Designing a minibinder against acyl carrier protein

The target was a bacterial acyl carrier protein.

Target sequence: MSDDVFAAVARLLREELDLAGELRPEMRLVEDLELDSIRLLTLATAVEDRFFICLDEADEEAIVTLGDLVAVIAARRGGRDGE

Starting binder: SNRLYERGLRILMDEVESEPYQAMSSEERRAELESLFRQSAELVRKRGGEDAPDIIERLEEEMEKALQ

This is the structural model for those sequences.
């Protein structure tokens, strides 16, 4: 459903965080992708800038996997695009 | 709101509260926090727009407070 968003996020991860290898929705940002605090900051701000959304504290607590992040982005872009 | 500042502050405070950091000497603590601050400030400059200088100043103030 959100394949274009997933691809855009994957590209962002590779460009902004220099991540290599296969990226899958079930991967956890901290435990599997091994993002430290600085890289999580980079990711959050890059996502907000790239997709023109805001991630609040509740969003950050709910986002555990790459798929979670993609789902939040897809939901927020869909509502905003509706104008 | 000031999400960028809040995220940067959390990074600093998590380090200050960490067991490895608390075991460091005063000189090691300063080096560690200055390195972390420099990385955060660079990201803030890139992403913070007009607010970046103010956010960086506030983060630097919090770093200095933690080192006292």
């Amino acid at each position: 459903m959100s394949d274009d968003v997933f691809a855009a996020v994957a590209r962002l991860l590779r460009e902004e965080l220099d991540l290599a290898g296969e990226l899958r929705p079930e991967m956890r940002l901290v435990e599997d992708l091994e993002l430290d605090s600085i890289r999580l900051l980079t990711l959050a701000t890059a996502v907000e800038d790239r997709f023109f959304i805001c991630l609040d504290e509740a969003d950050e607590e709910a986002i555990v996997t790459l798929g979670d992040l993609v789902a939040v982005i897809a939901a927020r872009r869909g509502g905003r695009d509706g104008e | 709101s000031n999400r960028l500042y809040e995220r940067g502050l959390r990074i600093l405070m998590d380090e200050v509260e960490s067991e490895p950091y608390q075991a460091m000497s005063s000189e090691e603590r300063r080096a560690e926090l200055e390195s972390l601050f420099r990385q955060s400030a660079e990201l803030v400059r890139k992403r913070g727009g007009e607010d970046a200088p103010d956010i960086i100043e506030r983060l630097e103030e919090e770093m200095e407070k933690a080192l006292q």

Every structure and binding outcome described here came from computation, and none was measured.

The first mutant was G8L+F37H, in the binder's first and third helices, where neither original residue had steady contact with the target. Its predicted affinity was far higher than that of the starting binder, and it became the parent sequence. L8 packed against target L41, while H37 stayed out of contact. Binder R3 gained a salt bridge to target E48, though R3 and R7 lost their packing on target D56 and A44, respectively. Leucine covering an oily spot that glycine could not reach seems the likeliest explanation, but the replacements were not tested separately.

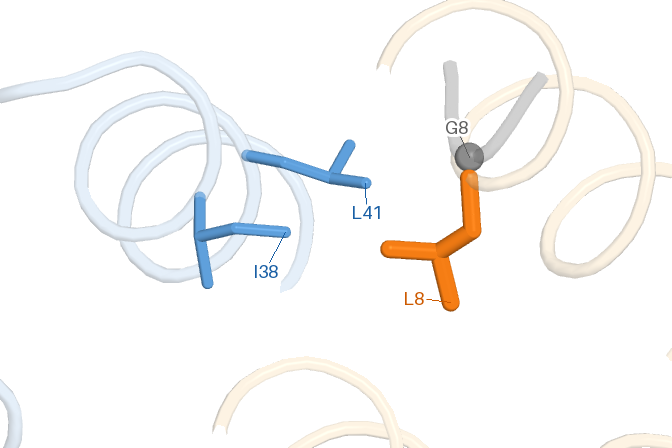
G8L beside target I38 and L41, with the old side chain in gray, the new one in orange and target residues in blue. These views use one predicted model apiece and draw its polar contacts as dashes; only those that persist from model to model count as bonds in the text.

Next came R3D+R10N+K46F. In the first helix, R3 had bridged to target E48 and hydrogen-bonded to the backbone of L55, and R10 had grazed target E57. In the third, K46 had paired with target E16. All told, this variant was predicted to bind far more weakly than the parent sequence. None of the new residues held a steady contact. Removing positive charges and adding a negative one probably suited this acidic surface poorly.

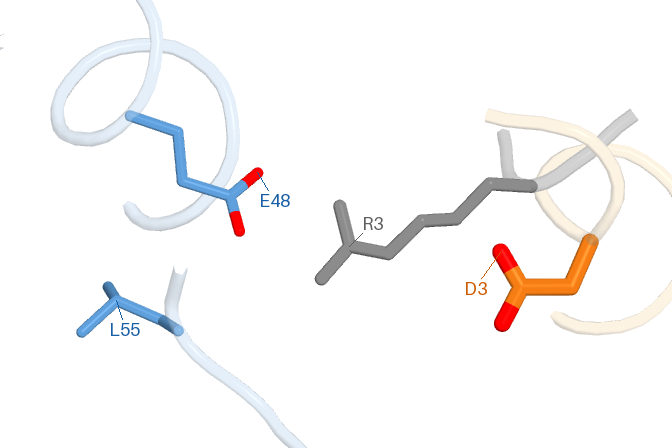
R3D with target E48 and L55.

R3N+S40V+K46R revisited the binder's links to target E48, L55 and E16, and also replaced third-helix S40, which brushed target I38. Introduced into the binder, it gave a predicted affinity that was badly compromised. R46 kept the E16 salt bridge and V40 still brushed I38, but N3 lost contact. That points toward position 3, where asparagine lacks arginine's reach and charge.

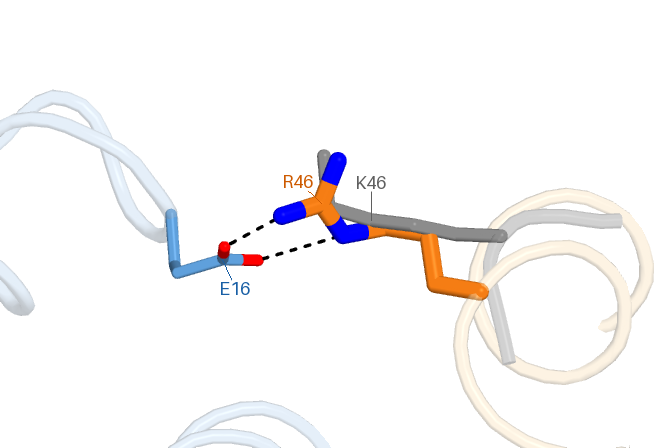
K46R with target E16.

R38E+E60R reversed charges in the binder's third and fourth helices, at positions with no steady target contact. Predicted affinity was similar to that of the parent sequence, which was retained. The new residues made no steady contact either, and the swap left the net charge unchanged.

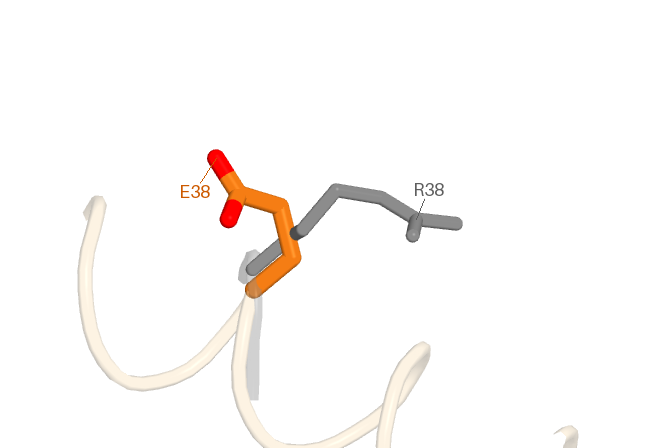
R38E, with no target residue near enough to draw.

K46T+R47H changed neighbors in the third helix. K46 had paired with target E16, while R47 had formed salt bridges to E16 and D49 and packed on T45 and A46. Overall, the mutant was predicted to bind more weakly. T46 only skimmed E16. H47 kept the packing but offered hydrogen bonds in place of salt bridges, likely a poorer match for these acids because histidine is mostly uncharged.

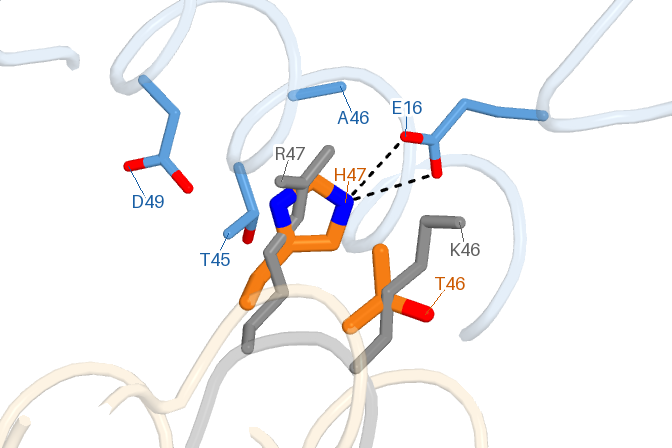
R47H and K46T with target E16, T45, A46 and D49.

In S40D+L43H, the serine had lightly touched target I38, and the leucine, a turn along the third helix, had packed on target L41 and T42. These replacements sharply reduced the computed affinity. No reliable bound pose emerged, so new contacts could not be read. An acid and a polar ring plausibly sat badly against the target's hydrophobic patch.

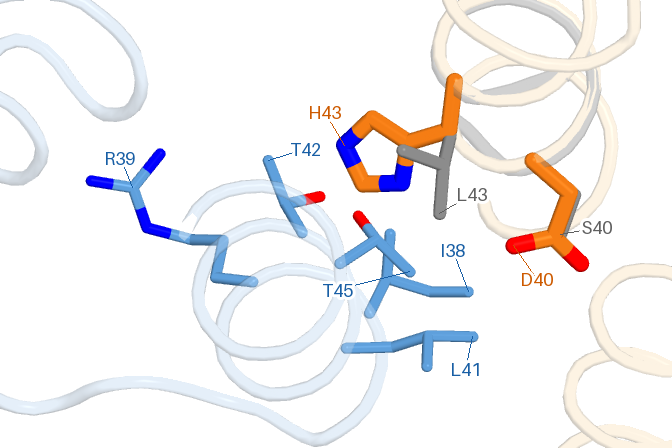
L43H and S40D laid onto the parent's pose, near target I38, L41, T42 and T45.

R7K+R10M+S40N replaced binder R7, a first-helix residue that packed on target L41 and bridged to E48 and E60, along with the light contacts of R10 and S40 with target E57 and I38. Predicted affinity fell far below that of the parent sequence. The model could not place the binder confidently. Lysine may be unable to span the acids as arginine's broad tip does, although the other replacements could share the blame.

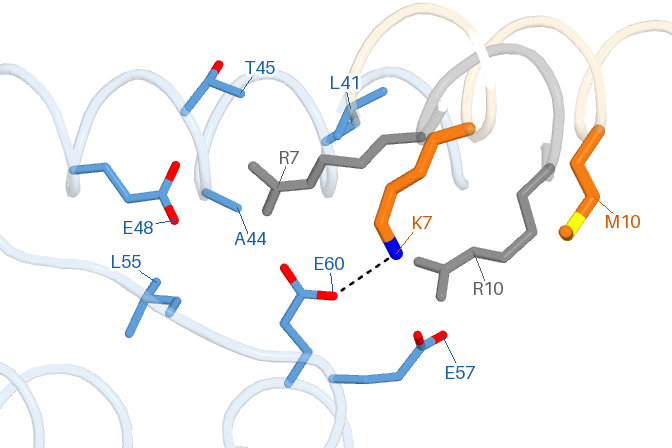
R7K and R10M with target L41, E48, E57 and E60.

L8F+R10K+L43R altered the leucines that packed on target L41, with L43 also touching T42, and the arginine that grazed target E57. Taken together, the changes were expected to weaken binding greatly. Again there was no dependable pose. A bulky ring and a charged side chain may have been hard to fit around L41, however acidic the surrounding surface.

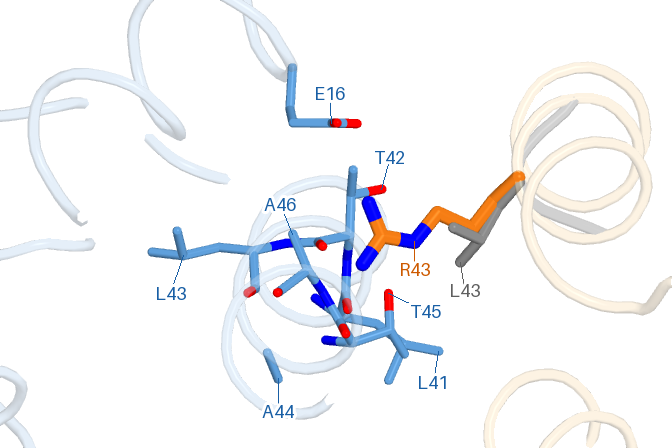
L43R laid onto the parent's pose, near target E16, L41, T42 and T45.

R7L+L36N+K46N involved R7's contacts with target L41, E48 and E60, third-helix L36's packing on target I38, and K46's bridge to target E16. The resulting binder had a much poorer predicted affinity. L7 and N36 still packed on L41 and I38, but the salt bridges from positions 7 and 46 vanished, and N46 hardly reached E16. Binder R3 also lost its hydrogen bond to target L55. Packing apparently could not make up for the missing charge pairs.

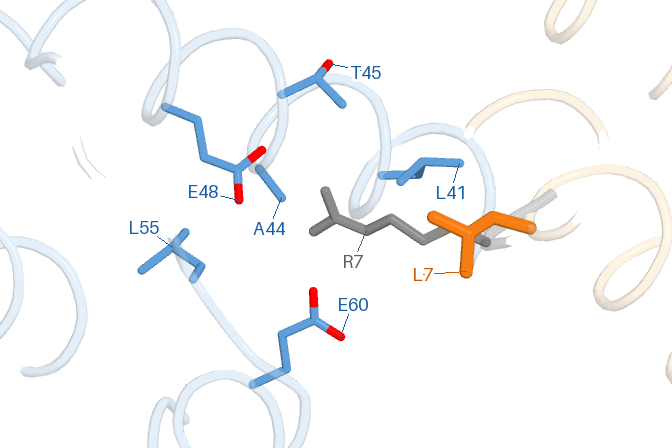
R7L with target L41, E48, L55 and E60.

Q39L+L43M changed third-helix residues that rested on the target, Q39 on I38 and L43 on L41 and T42. Modelled affinity was far lower than for the parent sequence. Both new residues packed on the same partners, so the contacts did not explain the drop. Exact shape may matter here as well as oiliness.

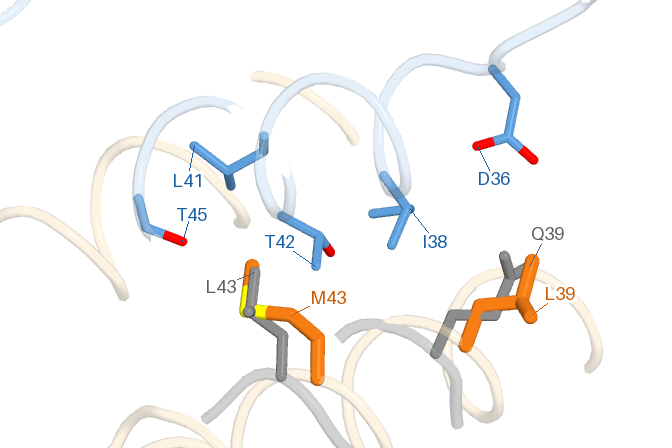
L43M and Q39L with target D36, I38, L41, T42 and T45.

R7H+L43F+R47H put rings in place of the leucine on target L41 and T42 and the arginines that bridged to target E48 and E60 (R7) and E16 and D49 (R47). On balance, this mutant was predicted to bind much more weakly. Its pose was too uncertain to interpret, but lost charge and extra bulk at position 43 were both plausible causes.

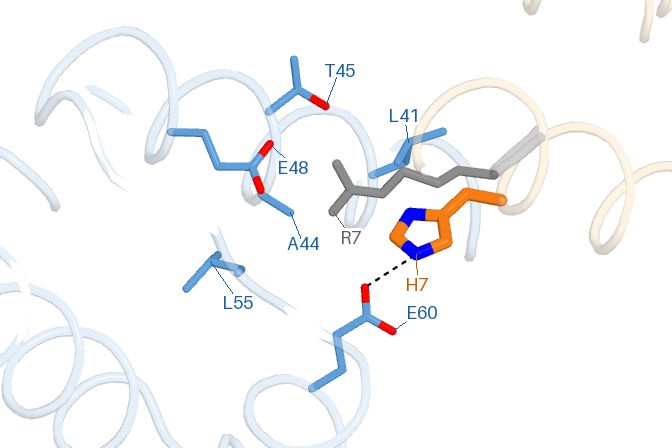
R7H with target L41, E48, L55 and E60.

Y21F+V44A+E57R fell in the binder's second, third and fourth helices, and none of the old residues touched the target steadily. The replacements gave an improved predicted affinity, and this mutant became the parent sequence. The new residues also stayed out of contact, but binder R47 gained a hydrogen bond to target T45. A small shift in helix packing, or a more positive net charge facing an acidic target, might have helped, though no single replacement could be credited.

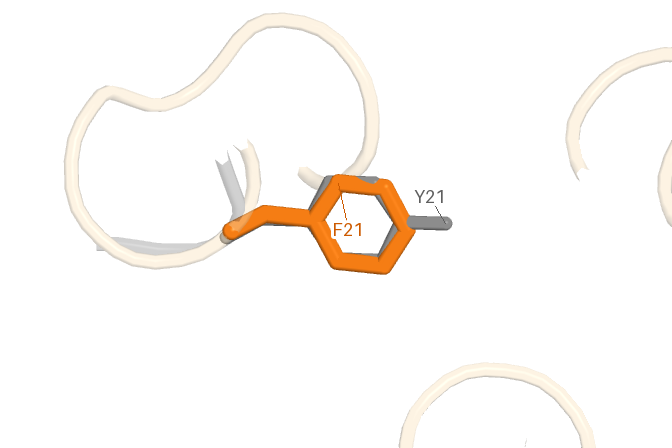
Y21F, with no target residue close enough to show.

Q39K+L43V+R47Q ran along the third helix, where Q39 packed on target I38, L43 on L41 and T42, and R47 engaged E16, D49, T45 and A46. Its predicted affinity was far lower than that of the new parent sequence. K39 still packed on I38, but the shorter V43 left L41 and only brushed I38 and T42. Q47 held on to T45 alone. Thinner packing and lost salt bridges probably both contributed.

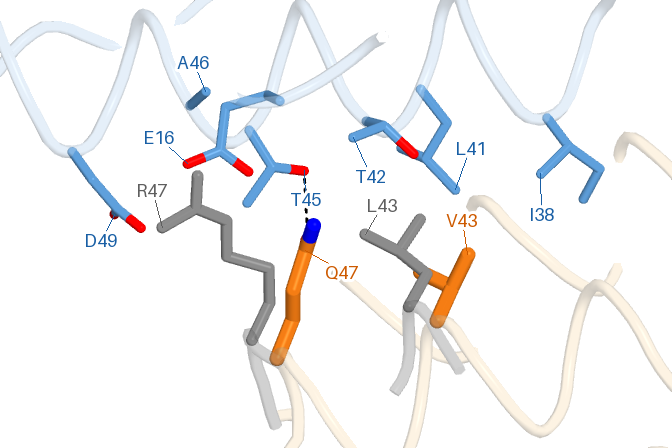
R47Q and L43V with target E16, I38, L41, T42, T45 and D49.

K46A+R47M replaced the basic pair that bridged to target E16, with R47 also reaching D49, T45 and A46. All told, the variant was expected to bind far more weakly. A46 in the binder made no steady contact, while M47 packed on target T45 and A46 without any salt bridge or hydrogen bond. Methionine seemed to mimic arginine's stalk but could not stand in for its charged tip.

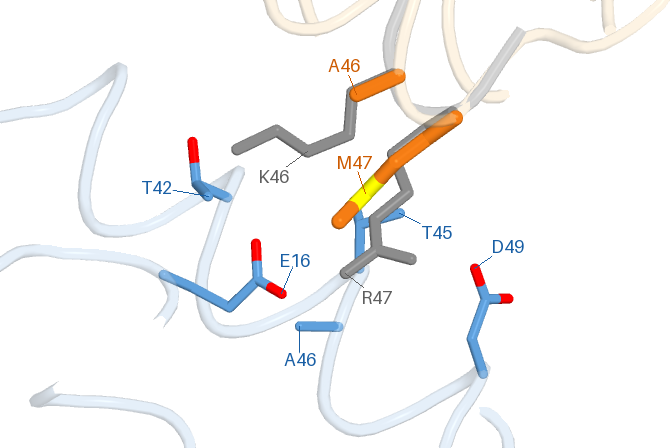
R47M and K46A with target E16, T45, A46 and D49.

R3K+L36F changed the arginine linked to target E48 and L55 and the leucine on target I38. In the binder, this pair gave a reduced predicted affinity. K3 kept the E48 bridge and F36 still packed on I38, but the hydrogen bond to the L55 backbone disappeared, as did the one from binder R47 to target T45. Lysine's preserved charge may explain why the loss was milder than in the mutants carrying D3 or N3.

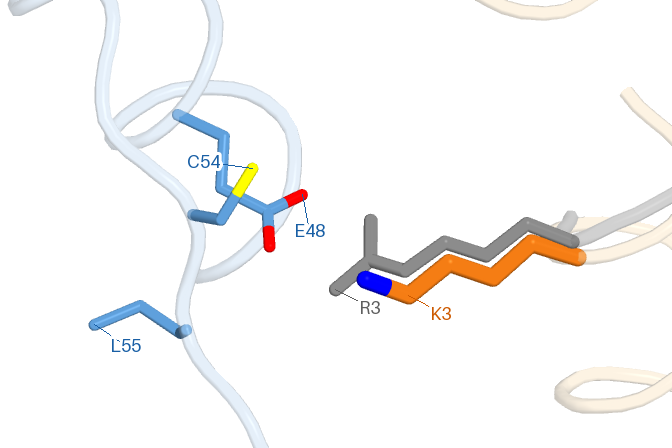
R3K with target E48, C54 and L55.

R7L+Q39R+R57E replaced R7, which held target L41, E48 and E60, and Q39, which lay on target I38, and it reverted the noncontacting binder position 57. Predicted affinity was far lower than for the parent sequence. R39 kept its packing and added a salt bridge to target D36, while E57 in the binder remained out of contact. L7 retained only L41, and binder R47 lost its hydrogen bond to target T45. The new bridge apparently could not offset these losses and the less positive charge.

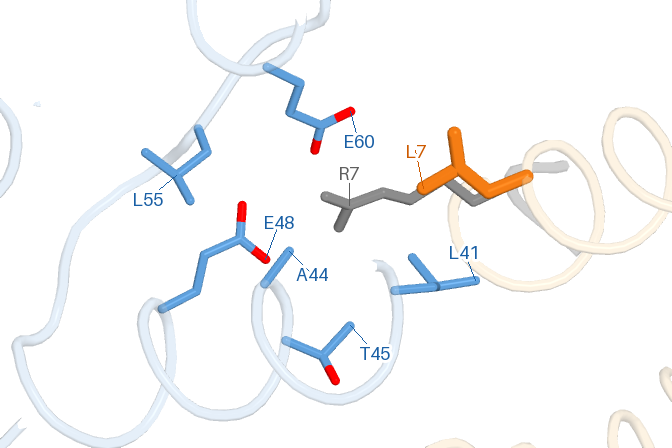
R7L with target L41, A44, E48 and E60.

The best design overall was the Y21F+V44A+E57R mutant, which also carried G8L+F37H. It had a confidently modelled interface and was predicted to bind far more strongly than the starting binder.

Final binder: SNRLYERLLRILMDEVESEPFQAMSSEERRAELESLHRQSAELARKRGGEDAPDIIRRLEEEMEKALQ

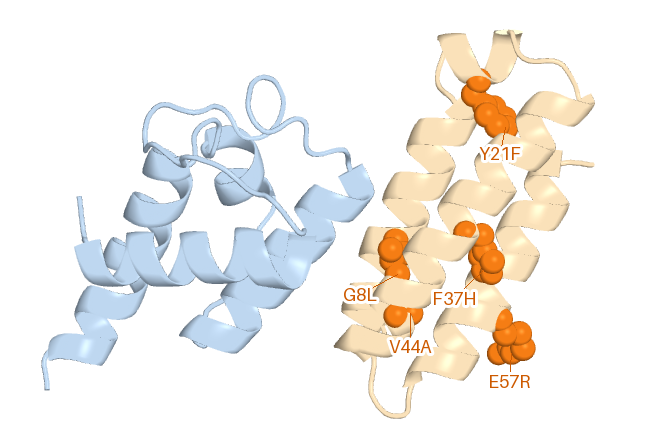
The final complex, with the target in pale blue, the binder in pale orange and side chains that differ from the start as orange spheres.

For this target, the predictions favor a binder with a snug hydrophobic center flanked by positive charge. Binder L8, I11 and L43 covered target L41, while I11, L36 and Q39 covered I38. Leucine looks the safest choice at position 43, since every mutant with a polar, aromatic, shorter or more flexible residue there fared far worse.

On one flank, the predictions favor arginine at binder positions 3 and 7, reaching target E48, E60 and the L55 backbone. On the other, they favor a basic residue at 46 for target E16, and arginine at 47 for E16, D49 and T45. Because replacements always came in groups, these preferences are inferences. They argue against neutralizing those charges, assuming lysine can do arginine's job, or putting charge against the target's I38 and L41 patch.